Designing a minibinder against an SRPBCC family protein

The target is an SRPBCC family protein from an Actinomycetes bacterium.

Target sequence: MTRVQRRRVVNASQAQVWETAGDLRRLSRWWPRVVRVESIDASGFTEVLRTDRGRNLRADHVLEEVDPGRLWRARQTLDDGPFASIFALSVKWVALEPAADGSTAVTVGIERRLRGRARLGGLLLRRAVRRQVSEALDALVASLATDR

Starting binder sequence: MRFAVIVTVRHGRRVYRRRAPIRRTGGSYLRPVDVRLPRRGRIRVTLTRARRPYRFSFRFRARRPGRYTVQVALASARDDMALAVRAVRVRVR

Predicted structure:
């Protein structure tokens, strides 16, 4: 099992950060490889992902938890999709807490577990997950600076 | 703003959903949201708001064994966008 999260304090209020980090329609602005989000409703959403080879893949998600202004966590639906042979678990989350002087601590996290023979790629998975979390967090922080 | 409670029960590819509008309006969020489930048979869901409890009961009979996910969302009634969500995983023997 690979679980990685990263935390960054940003000079913006929690409400300001949540306008982007908590709005799933804006996920494509900062989450790596997400071209757009479709079919958003109370139960979940679909990410449209762009692969390195230019193909689009759809990744369905169910919302496990949403605390307004503070947290969302989503689990990828793995059923018969292209990811089911690779992952036994795929979860991601964004969490906000207040920090000093009206700033906000932002946490981005990913947890993935490989299944079957894919488990032999555990170190490569861990490196990829670390990169995705860091890239997402960096892009979110950058988008907040631009919006000011 | 008007709200709705949306309960989604998943078992494998089977999905059952029920929507109940809430008459009260305003900027209330479900925080925390309490979900109470029996281990077998019927699943009862109760939502509790922090300041004033709002109770919504929903009976669902789990006819097959296996893993169930019960998701409860407080949503905007206009577009069913989730404002608060809790999910519980329940194993039925």
């Amino acid at each position: 099992m690979t679980r990685v999260q990263r935390r960054r304090v940003v000079n913006a209020s929690q409400a300001q950060v949540w306008e982007t980090a908590g709005d799933l329609r804006r996920l494509s602005r900062w989450w790596p490889r997400v071209v757009r989000v479709e079919s958003i409703d109370a139960s979940g959403f679909t990410e449209v992902l762009r692969t390195d080879r230019g193909r689009n893949l759809r990744a369905d998600h169910v919302l496990e938890e949403v605390d307004p202004g503070r947290l969302w966590r989503a689990r990828q639906t793995l059923d018969d999709g292209p990811f089911a042979s690779i992952f036994a678990l795929s979860v991601k989350w964004v969490a906000l807490e207040p920090a000093a002087d009206g700033s906000t601590a932002v946490t981005v996290g990913i947890e993935r577990r490989l299944r079957g023979r894919a488990r032999l790629g555990g170190l490569l998975l861990r490196r990829a997950v670390r990169r995705q979390v860091s890239e997402a967090l960096d892009a979110l922080v950058a988008s907040l600076a631009t919006d000011r | 703003m008007r709200f709705a409670v949306i309960v989604t029960v998943r078992h494998g590819r089977r999905v059952y959903r029920r929507r109940a509008p809430i008459r009260r309006t305003g900027g209330s969020y479900l925080r925390p949201v309490d979900v109470r489930l029996p281990r077998r048979g019927r699943i009862r869901v109760t939502l509790t708001r922090a300041r004033r409890p709002y109770r919504f009961s929903f009976r669902f009979r789990a006819r097959r064994p296996g893993r169930y996910t019960v998701q409860v969302a407080l949503a905007s009634a206009r577009d069913d966008m989730a404002l608060a969500v809790r999910a519980v995983r329940v194993r039925v023997r």

All structures and binding effects here are computed estimates that await experimental confirmation.

How do the binder mutations p.Arg17Lys and p.Met81Arg change binding to the target? Prediction: they erode it. In binder strand 2, Arg17 hydrogen-bonds to target Ser43, whereas Lys17 forms a salt bridge with target Asp41. The binder's loop residue Met81 rests against target Ile40, but Arg81 brings a positive charge near target Arg25, and that repulsion may outweigh the new bridge. The starting design remains the template, the best design so far, on which each variant is built.

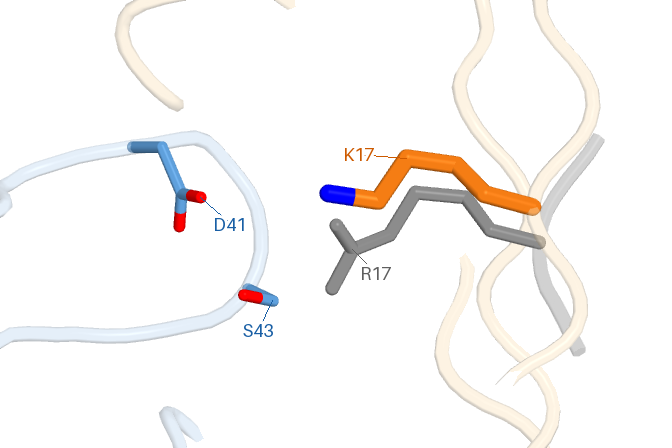
The p.Arg17Lys site, with the old side chain in gray, the new one in orange, and target Asp41 and Ser43 in blue. Each close-up shows one of several predicted models, with close polar atoms joined by dashes; the text goes by what most predictions agree on, which may be fewer bonds.

Are p.Gln71Arg and p.Asp80Gly a gain, a loss, or a wash? Prediction: a large loss. Gln71, in binder strand 6, hydrogen-bonds to the backbone of target Ser43 and Leu63, while the binder's loop residue Asp80 bonds backbone to backbone with target Ala42. The variant has no reliable placement on the target. Arginine may be too long for this site, and glycine may loosen the loop.

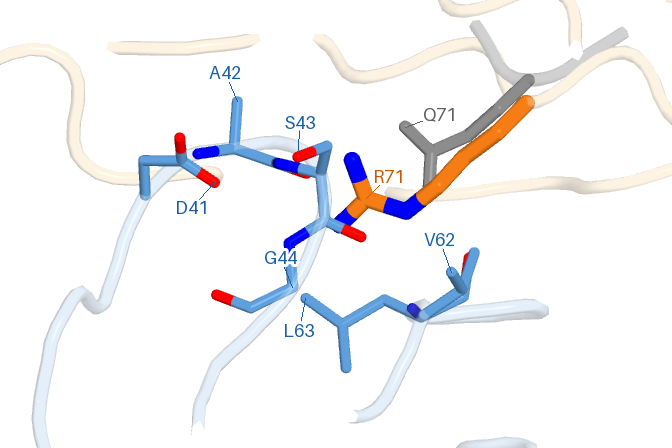
The p.Gln71Arg mutation overlaid on the template's pose, near target Ala42, Ser43 and Leu63.

Does a variant with p.Ala82His and p.Ala84Val retain, exceed, or fall short of the template's binding? Prediction: it falls far short. The binder's Ala82, in a loop, touches target Ala42, and its Ala84, in strand 7, touches target Pro68. With both enlarged, no convincing complex emerges, which suggests that at least one has little room to spare.

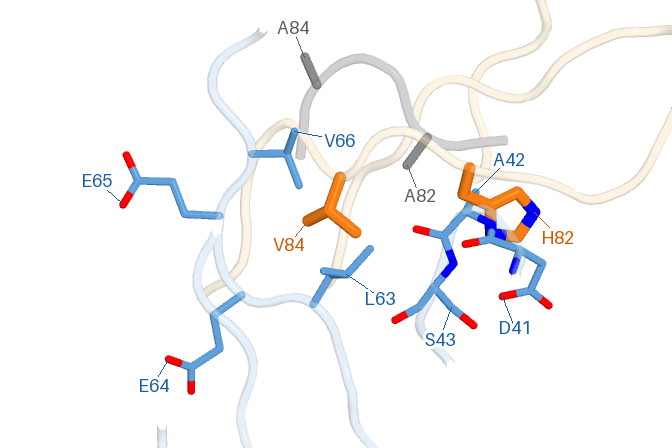
The p.Ala82His and p.Ala84Val mutations overlaid on the template's pose, near target Asp41 to Ser43 and Leu63 to Val66.

Do p.Gln71Asn and p.Met81Tyr weaken the interaction between binder and target? Prediction: no, the interaction tightens. The binder's shorter Asn71 gives up the bond to the backbone of target Ser43, but still touches that residue and bonds to the backbone of target Leu63. Binder Tyr81 keeps methionine's contact with target Ile40 and adds a hydrogen bond to the backbone of target Leu24. A ring tipped with a hydroxyl plausibly suits this spot, though neither mutation is tested alone. This variant becomes the template.

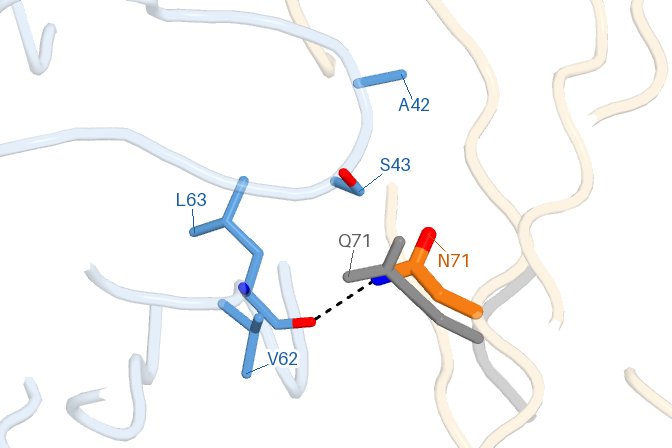
The p.Gln71Asn site with target Ala42, Ser43, Val62 and Leu63.

What do p.Arg24Gln, p.Leu37Met and p.Ala87Leu do to binding? Prediction: they boost it. Binder loop positions 24 and 37 make no lasting target contact before or after. In binder strand 7, Leu87 keeps alanine's packing and backbone hydrogen bond with target Glu64, and nearby binder Arg89 gains a salt bridge to that glutamate. The larger side chain may help seat the strand, although the loop mutations could also contribute. All three pass into the template.

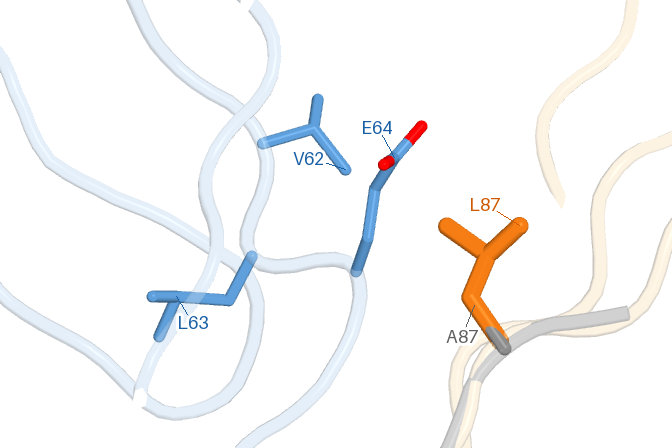
The p.Ala87Leu site with target Val62, Leu63 and Glu64.

A quick check on p.Ala73Val, p.Ala75Met and p.Val85Leu: gain, loss, or wash? Prediction: a heavy loss. In binder strand 6, Ala73 sits against target Ala42, which Ala75 only grazes. Binder Val85 nestles among target Leu63, Glu65 and Val66 and pairs its backbone with that of Val66. Every replacement adds bulk, so crowding may explain why the variant finds no dependable binding position.

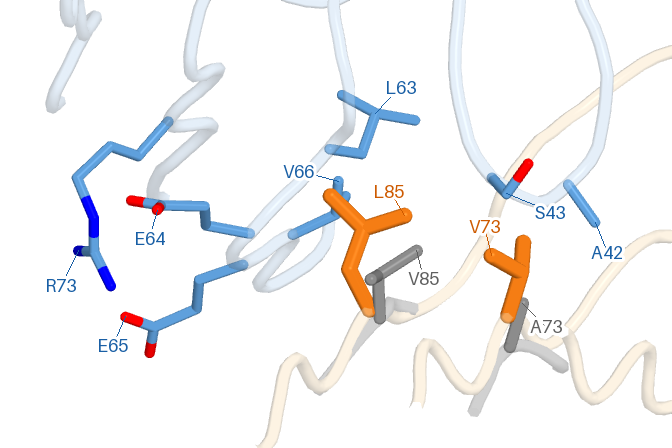
The p.Val85Leu and p.Ala73Val mutations overlaid on the template's pose, near target Ala42, Leu63, Glu65 and Val66.

With p.Ile6Met, p.Arg17Met and p.Leu83Tyr, does binding match, exceed, or fall short of the template's? Prediction: it falls far short. In the template, binder Ile6 touches target Ala42, binder Arg17 bonds with target Asp41 and Ser43, and binder Leu83 brushes target Val66 and Pro68. The variant's placement is uncertain. Methionine cannot reproduce arginine's salt bridge, which is one possible cause.

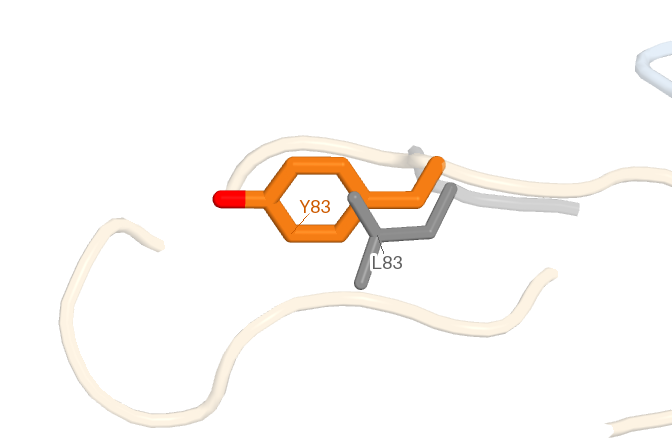
The p.Leu83Tyr mutation overlaid on the template's pose, with no target residue close enough to draw.

Do p.Arg10Tyr and p.Tyr81Arg weaken the interaction? Prediction: yes, they weaken it. In binder strand 1, Tyr10 preserves arginine's hydrogen bond to target Ser43 and adds contact with target Val62. Binder Arg81, however, loses tyrosine's hold on target Ile40 and the backbone of target Gly22 and Leu24, and lies against target Arg25. Like charges are again the likely problem, despite a salt bridge gained between binder Arg86 and target Glu65.

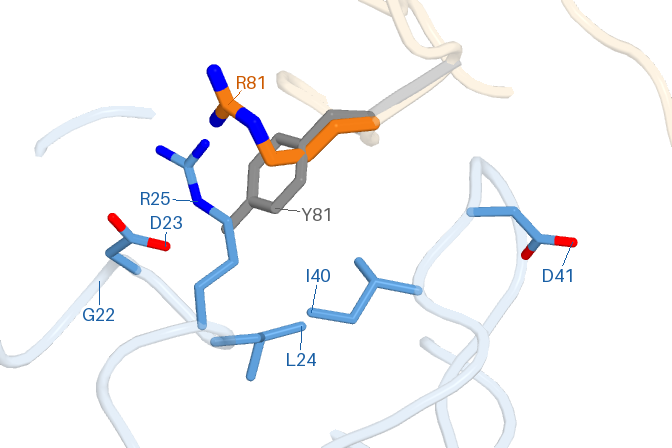
The p.Tyr81Arg site with target Gly22, Leu24, Arg25 and Ile40.

How does binding respond to p.Asn71Ser, p.Val85Met and p.Arg89Tyr? Prediction: it erodes sharply. No trustworthy complex is available, so the old contacts are the only guide. Serine may be too short to reach the backbone of target Leu63 as binder Asn71 does, methionine may overfill valine's place by target Val66, and tyrosine cannot keep the salt bridge from binder Arg89 to target Glu64.

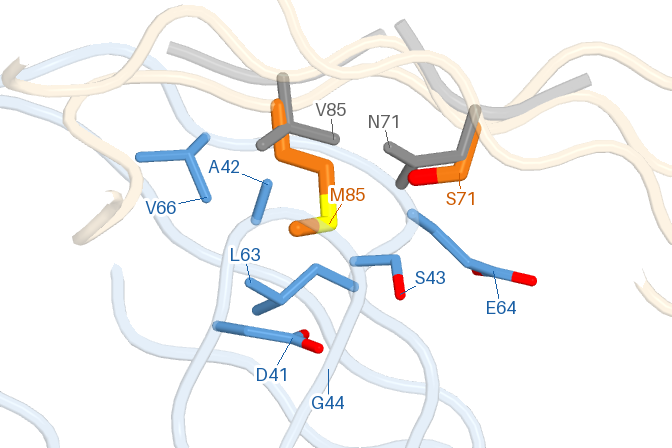
The p.Val85Met and p.Asn71Ser mutations overlaid on the template's pose, near target Ser43, Leu63, Glu64 and Val66.

Do p.Tyr81Trp and p.Val85Ile amount to a gain, a loss, or a wash? Prediction: a large loss. Both are conservative on paper, yet the binder no longer docks convincingly. Tryptophan is bulkier than tyrosine and lacks the hydroxyl that presumably reaches target Gly22 and Leu24. Isoleucine adds a carbon where valine may already fit snugly against target Leu63, Glu65 and Val66. Either could be responsible.

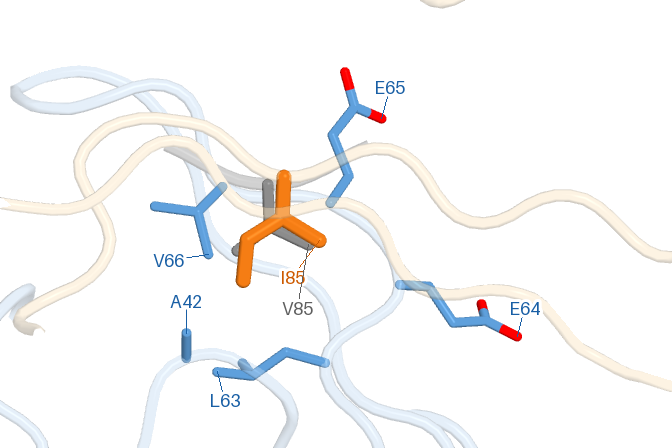
The p.Val85Ile site with target Ala42 and Leu63 to Val66.

Does the variant with p.Ile6Lys and p.Arg10Thr retain, exceed, or fall short of the template's binding? Prediction: it falls short by a wide margin. Binder Lys6 still touches target Ala42, but binder Thr10 drops arginine's bond to target Ser43. Binder Thr8 also leaves Ser43, and binder Arg17 lets go of target Asp41 and Ser43. Strands 1 and 2 seem to hold this target loop as a unit.

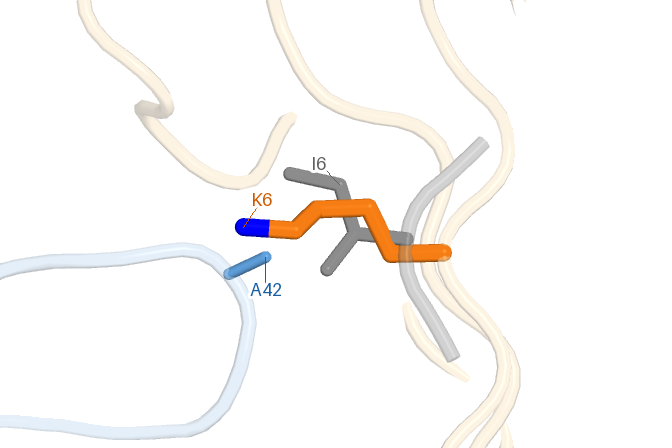
The p.Ile6Lys site with target Ala42.

Is the interaction weaker with p.Thr8Phe, p.Arg10Gln and p.Ala84Val? Prediction: yes, much weaker. Binder Thr8 and Arg10 both meet target Ser43 in the template, and binder Ala84 meets target Pro68, but the variant has no well-defined bound arrangement. Phenylalanine may crowd the serine. Valine at binder position 84 has now appeared in two steep losses, though never alone.

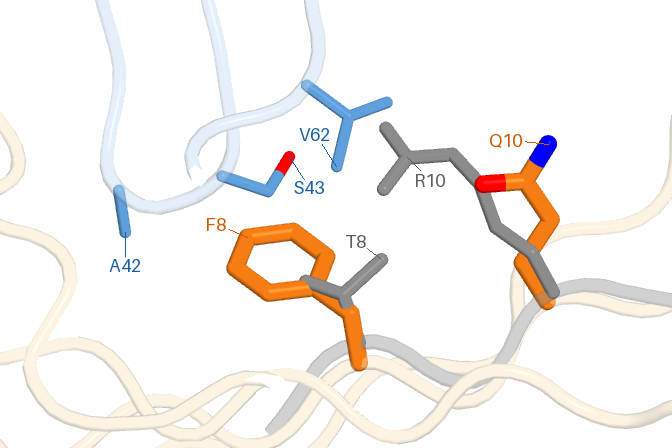
The p.Thr8Phe and p.Arg10Gln mutations overlaid on the template's pose, near target Ala42, Ser43 and Val62.

What effect do p.Arg31Ala and p.Leu87Ile have on binding? Prediction: they erode it severely. Arg31, in binder strand 3, forms a salt bridge with target Asp67 that alanine cannot make. Isoleucine branches closer to the backbone than leucine, which might disturb the pairing of binder position 87 with target Glu64. The modelled complex is too uncertain to show the new contacts.

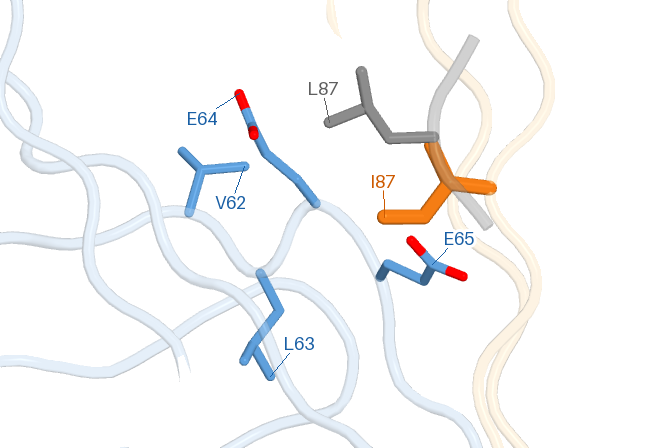
The p.Leu87Ile site with target Val62 to Glu65.

Gain, loss, or wash for p.Arg10Tyr, p.Leu83His and p.Leu87Phe? Prediction: a steep loss. The binder cannot be placed reliably. Its Tyr10 keeps the bond to target Ser43 in an earlier variant, so suspicion falls more on the other two mutations. Histidine replaces a leucine that skims target Val66 and Pro68, and phenylalanine may be too bulky beside target Glu64.

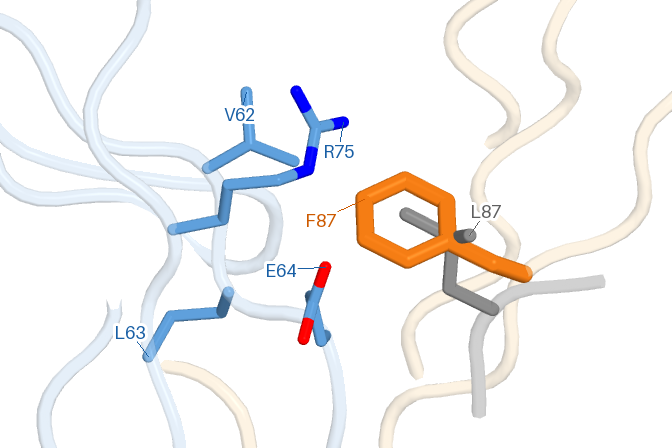
The p.Leu87Phe site with target Val62, Leu63, Glu64 and Arg75.

Does a variant carrying p.Thr48Arg and p.Arg51Gly retain, exceed, or fall short of the template's binding? Prediction: it exceeds it. Neither binder position 48, in strand 4, nor 51, in a loop, engages the target steadily before or after. Binder Arg31 gains contact with target Pro68, so the effect may be indirect, but the contacts do not explain how. This variant becomes the template.

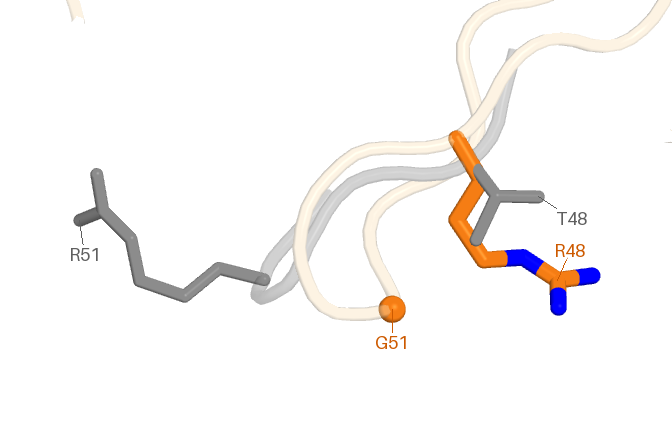
The p.Thr48Arg and p.Arg51Gly sites, with no target residue close enough to draw.

Do p.Arg31Ala and p.Phe58Val loosen the interaction? Prediction: yes, they weaken it. Binder Ala31 loses arginine's contacts with target Asp67 and Pro68, and binder Tyr81 slips off target Arg25. New contacts from binder Arg49 to target Pro68 and binder Arg86 to target Glu65 apparently do not compensate. Binder position 58, in strand 5, stays out of the interface, though shrinking it could affect the fold.

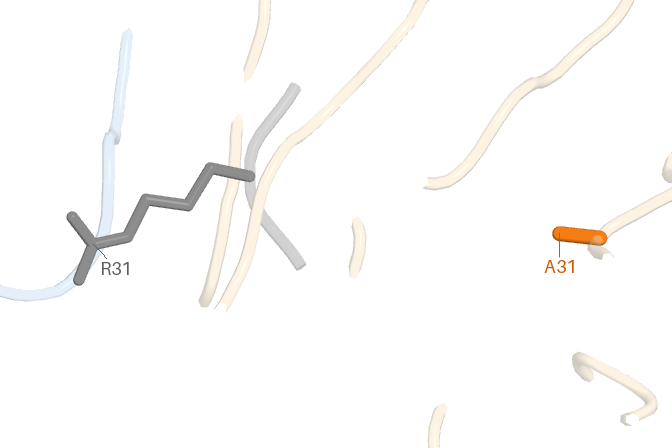
The p.Arg31Ala site, with the old binder overlaid on the new pose and no target residue close enough to draw.

How do p.Arg31Leu, p.Asn71His and p.Asp80His change binding? Prediction: they erode it. Binder His71 keeps asparagine's contacts, and binder His80 keeps the backbone bond to target Ala42 while also touching target Asp41. Binder Leu31 releases target Pro68 and Asp67, the latter now pairing with binder Arg86. The binder's Ile6, Thr8 and Arg10 also lose their hold on target Ala42 and Ser43. These losses probably outweigh the contacts gained along strand 7.

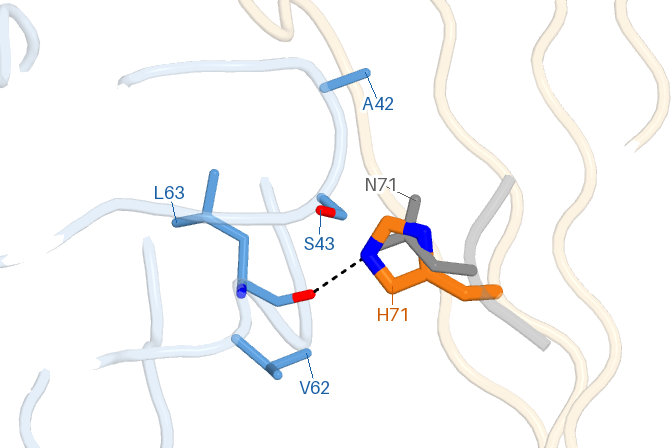
The p.Asn71His site with target Ala42, Ser43, Val62 and Leu63.

Are p.Leu30His, p.Arg31Ala and p.Phe58Leu a gain, a loss, or a wash? Prediction: a large loss. Binder Ala31 again gives up target Asp67 and Pro68, while binder Arg49 and Arg86 pick up target Pro68 and Glu65, respectively. Binder positions 30 and 58 have no stable target contact before or after. The contacts do not explain why this drop is steeper than with p.Arg31Ala and p.Phe58Val.

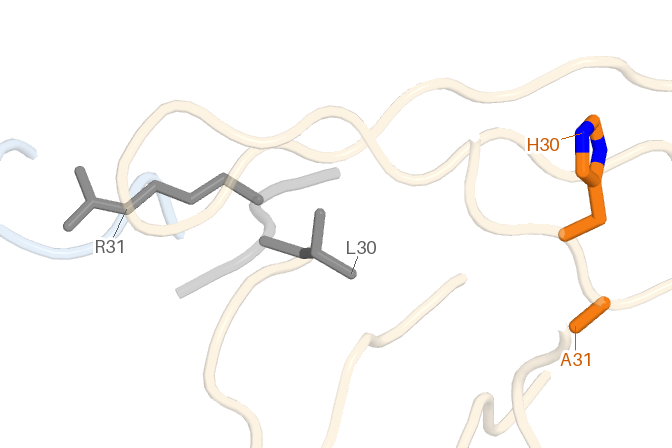
The p.Arg31Ala and p.Leu30His sites, with the old binder overlaid on the new pose and no target residue close enough to draw.

The best design overall carries p.Arg24Gln, p.Leu37Met, p.Thr48Arg, p.Arg51Gly, p.Gln71Asn, p.Met81Tyr and p.Ala87Leu. It is predicted to bind far better than the start, with a confidently modelled interface.

Final binder sequence: MRFAVIVTVRHGRRVYRRRAPIRQTGGSYLRPVDVRMPRRGRIRVTLRRAGRPYRFSFRFRARRPGRYTVNVALASARDDYALAVRLVRVRVR

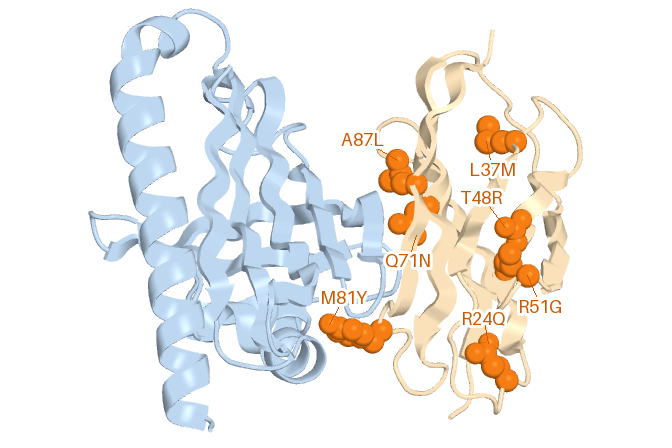
The whole final complex, with the target in pale blue, the binder in pale orange, and side chains that differ from the start as orange spheres.

What, then, does this target want? The predictions favor a binder whose strand 7 pairs backbone to backbone with target Glu64 and Val66, using leucine at position 87 and a compact valine at 85. They favor positive partners for the target's acids: binder Arg17 for Asp41, Arg31 for Asp67, Arg89 for Glu64, and Arg13 for the target's own Asp80. Around target Ala42 and Ser43, they favor the binder's Ile6 and Thr8 for packing, Arg10 and Asn71 for hydrogen bonds, and small alanines at 73 and 82. At binder position 81 they favor tyrosine, which both lies against target Arg25 and Ile40 and bonds to the nearby backbone.

Because every variant combines mutations, individual preferences are inferences. Within that limit, the predictions argue against a positive charge at binder position 81, against removing Arg10 or Arg31, and against extra bulk at 73, 82, 84 or 85.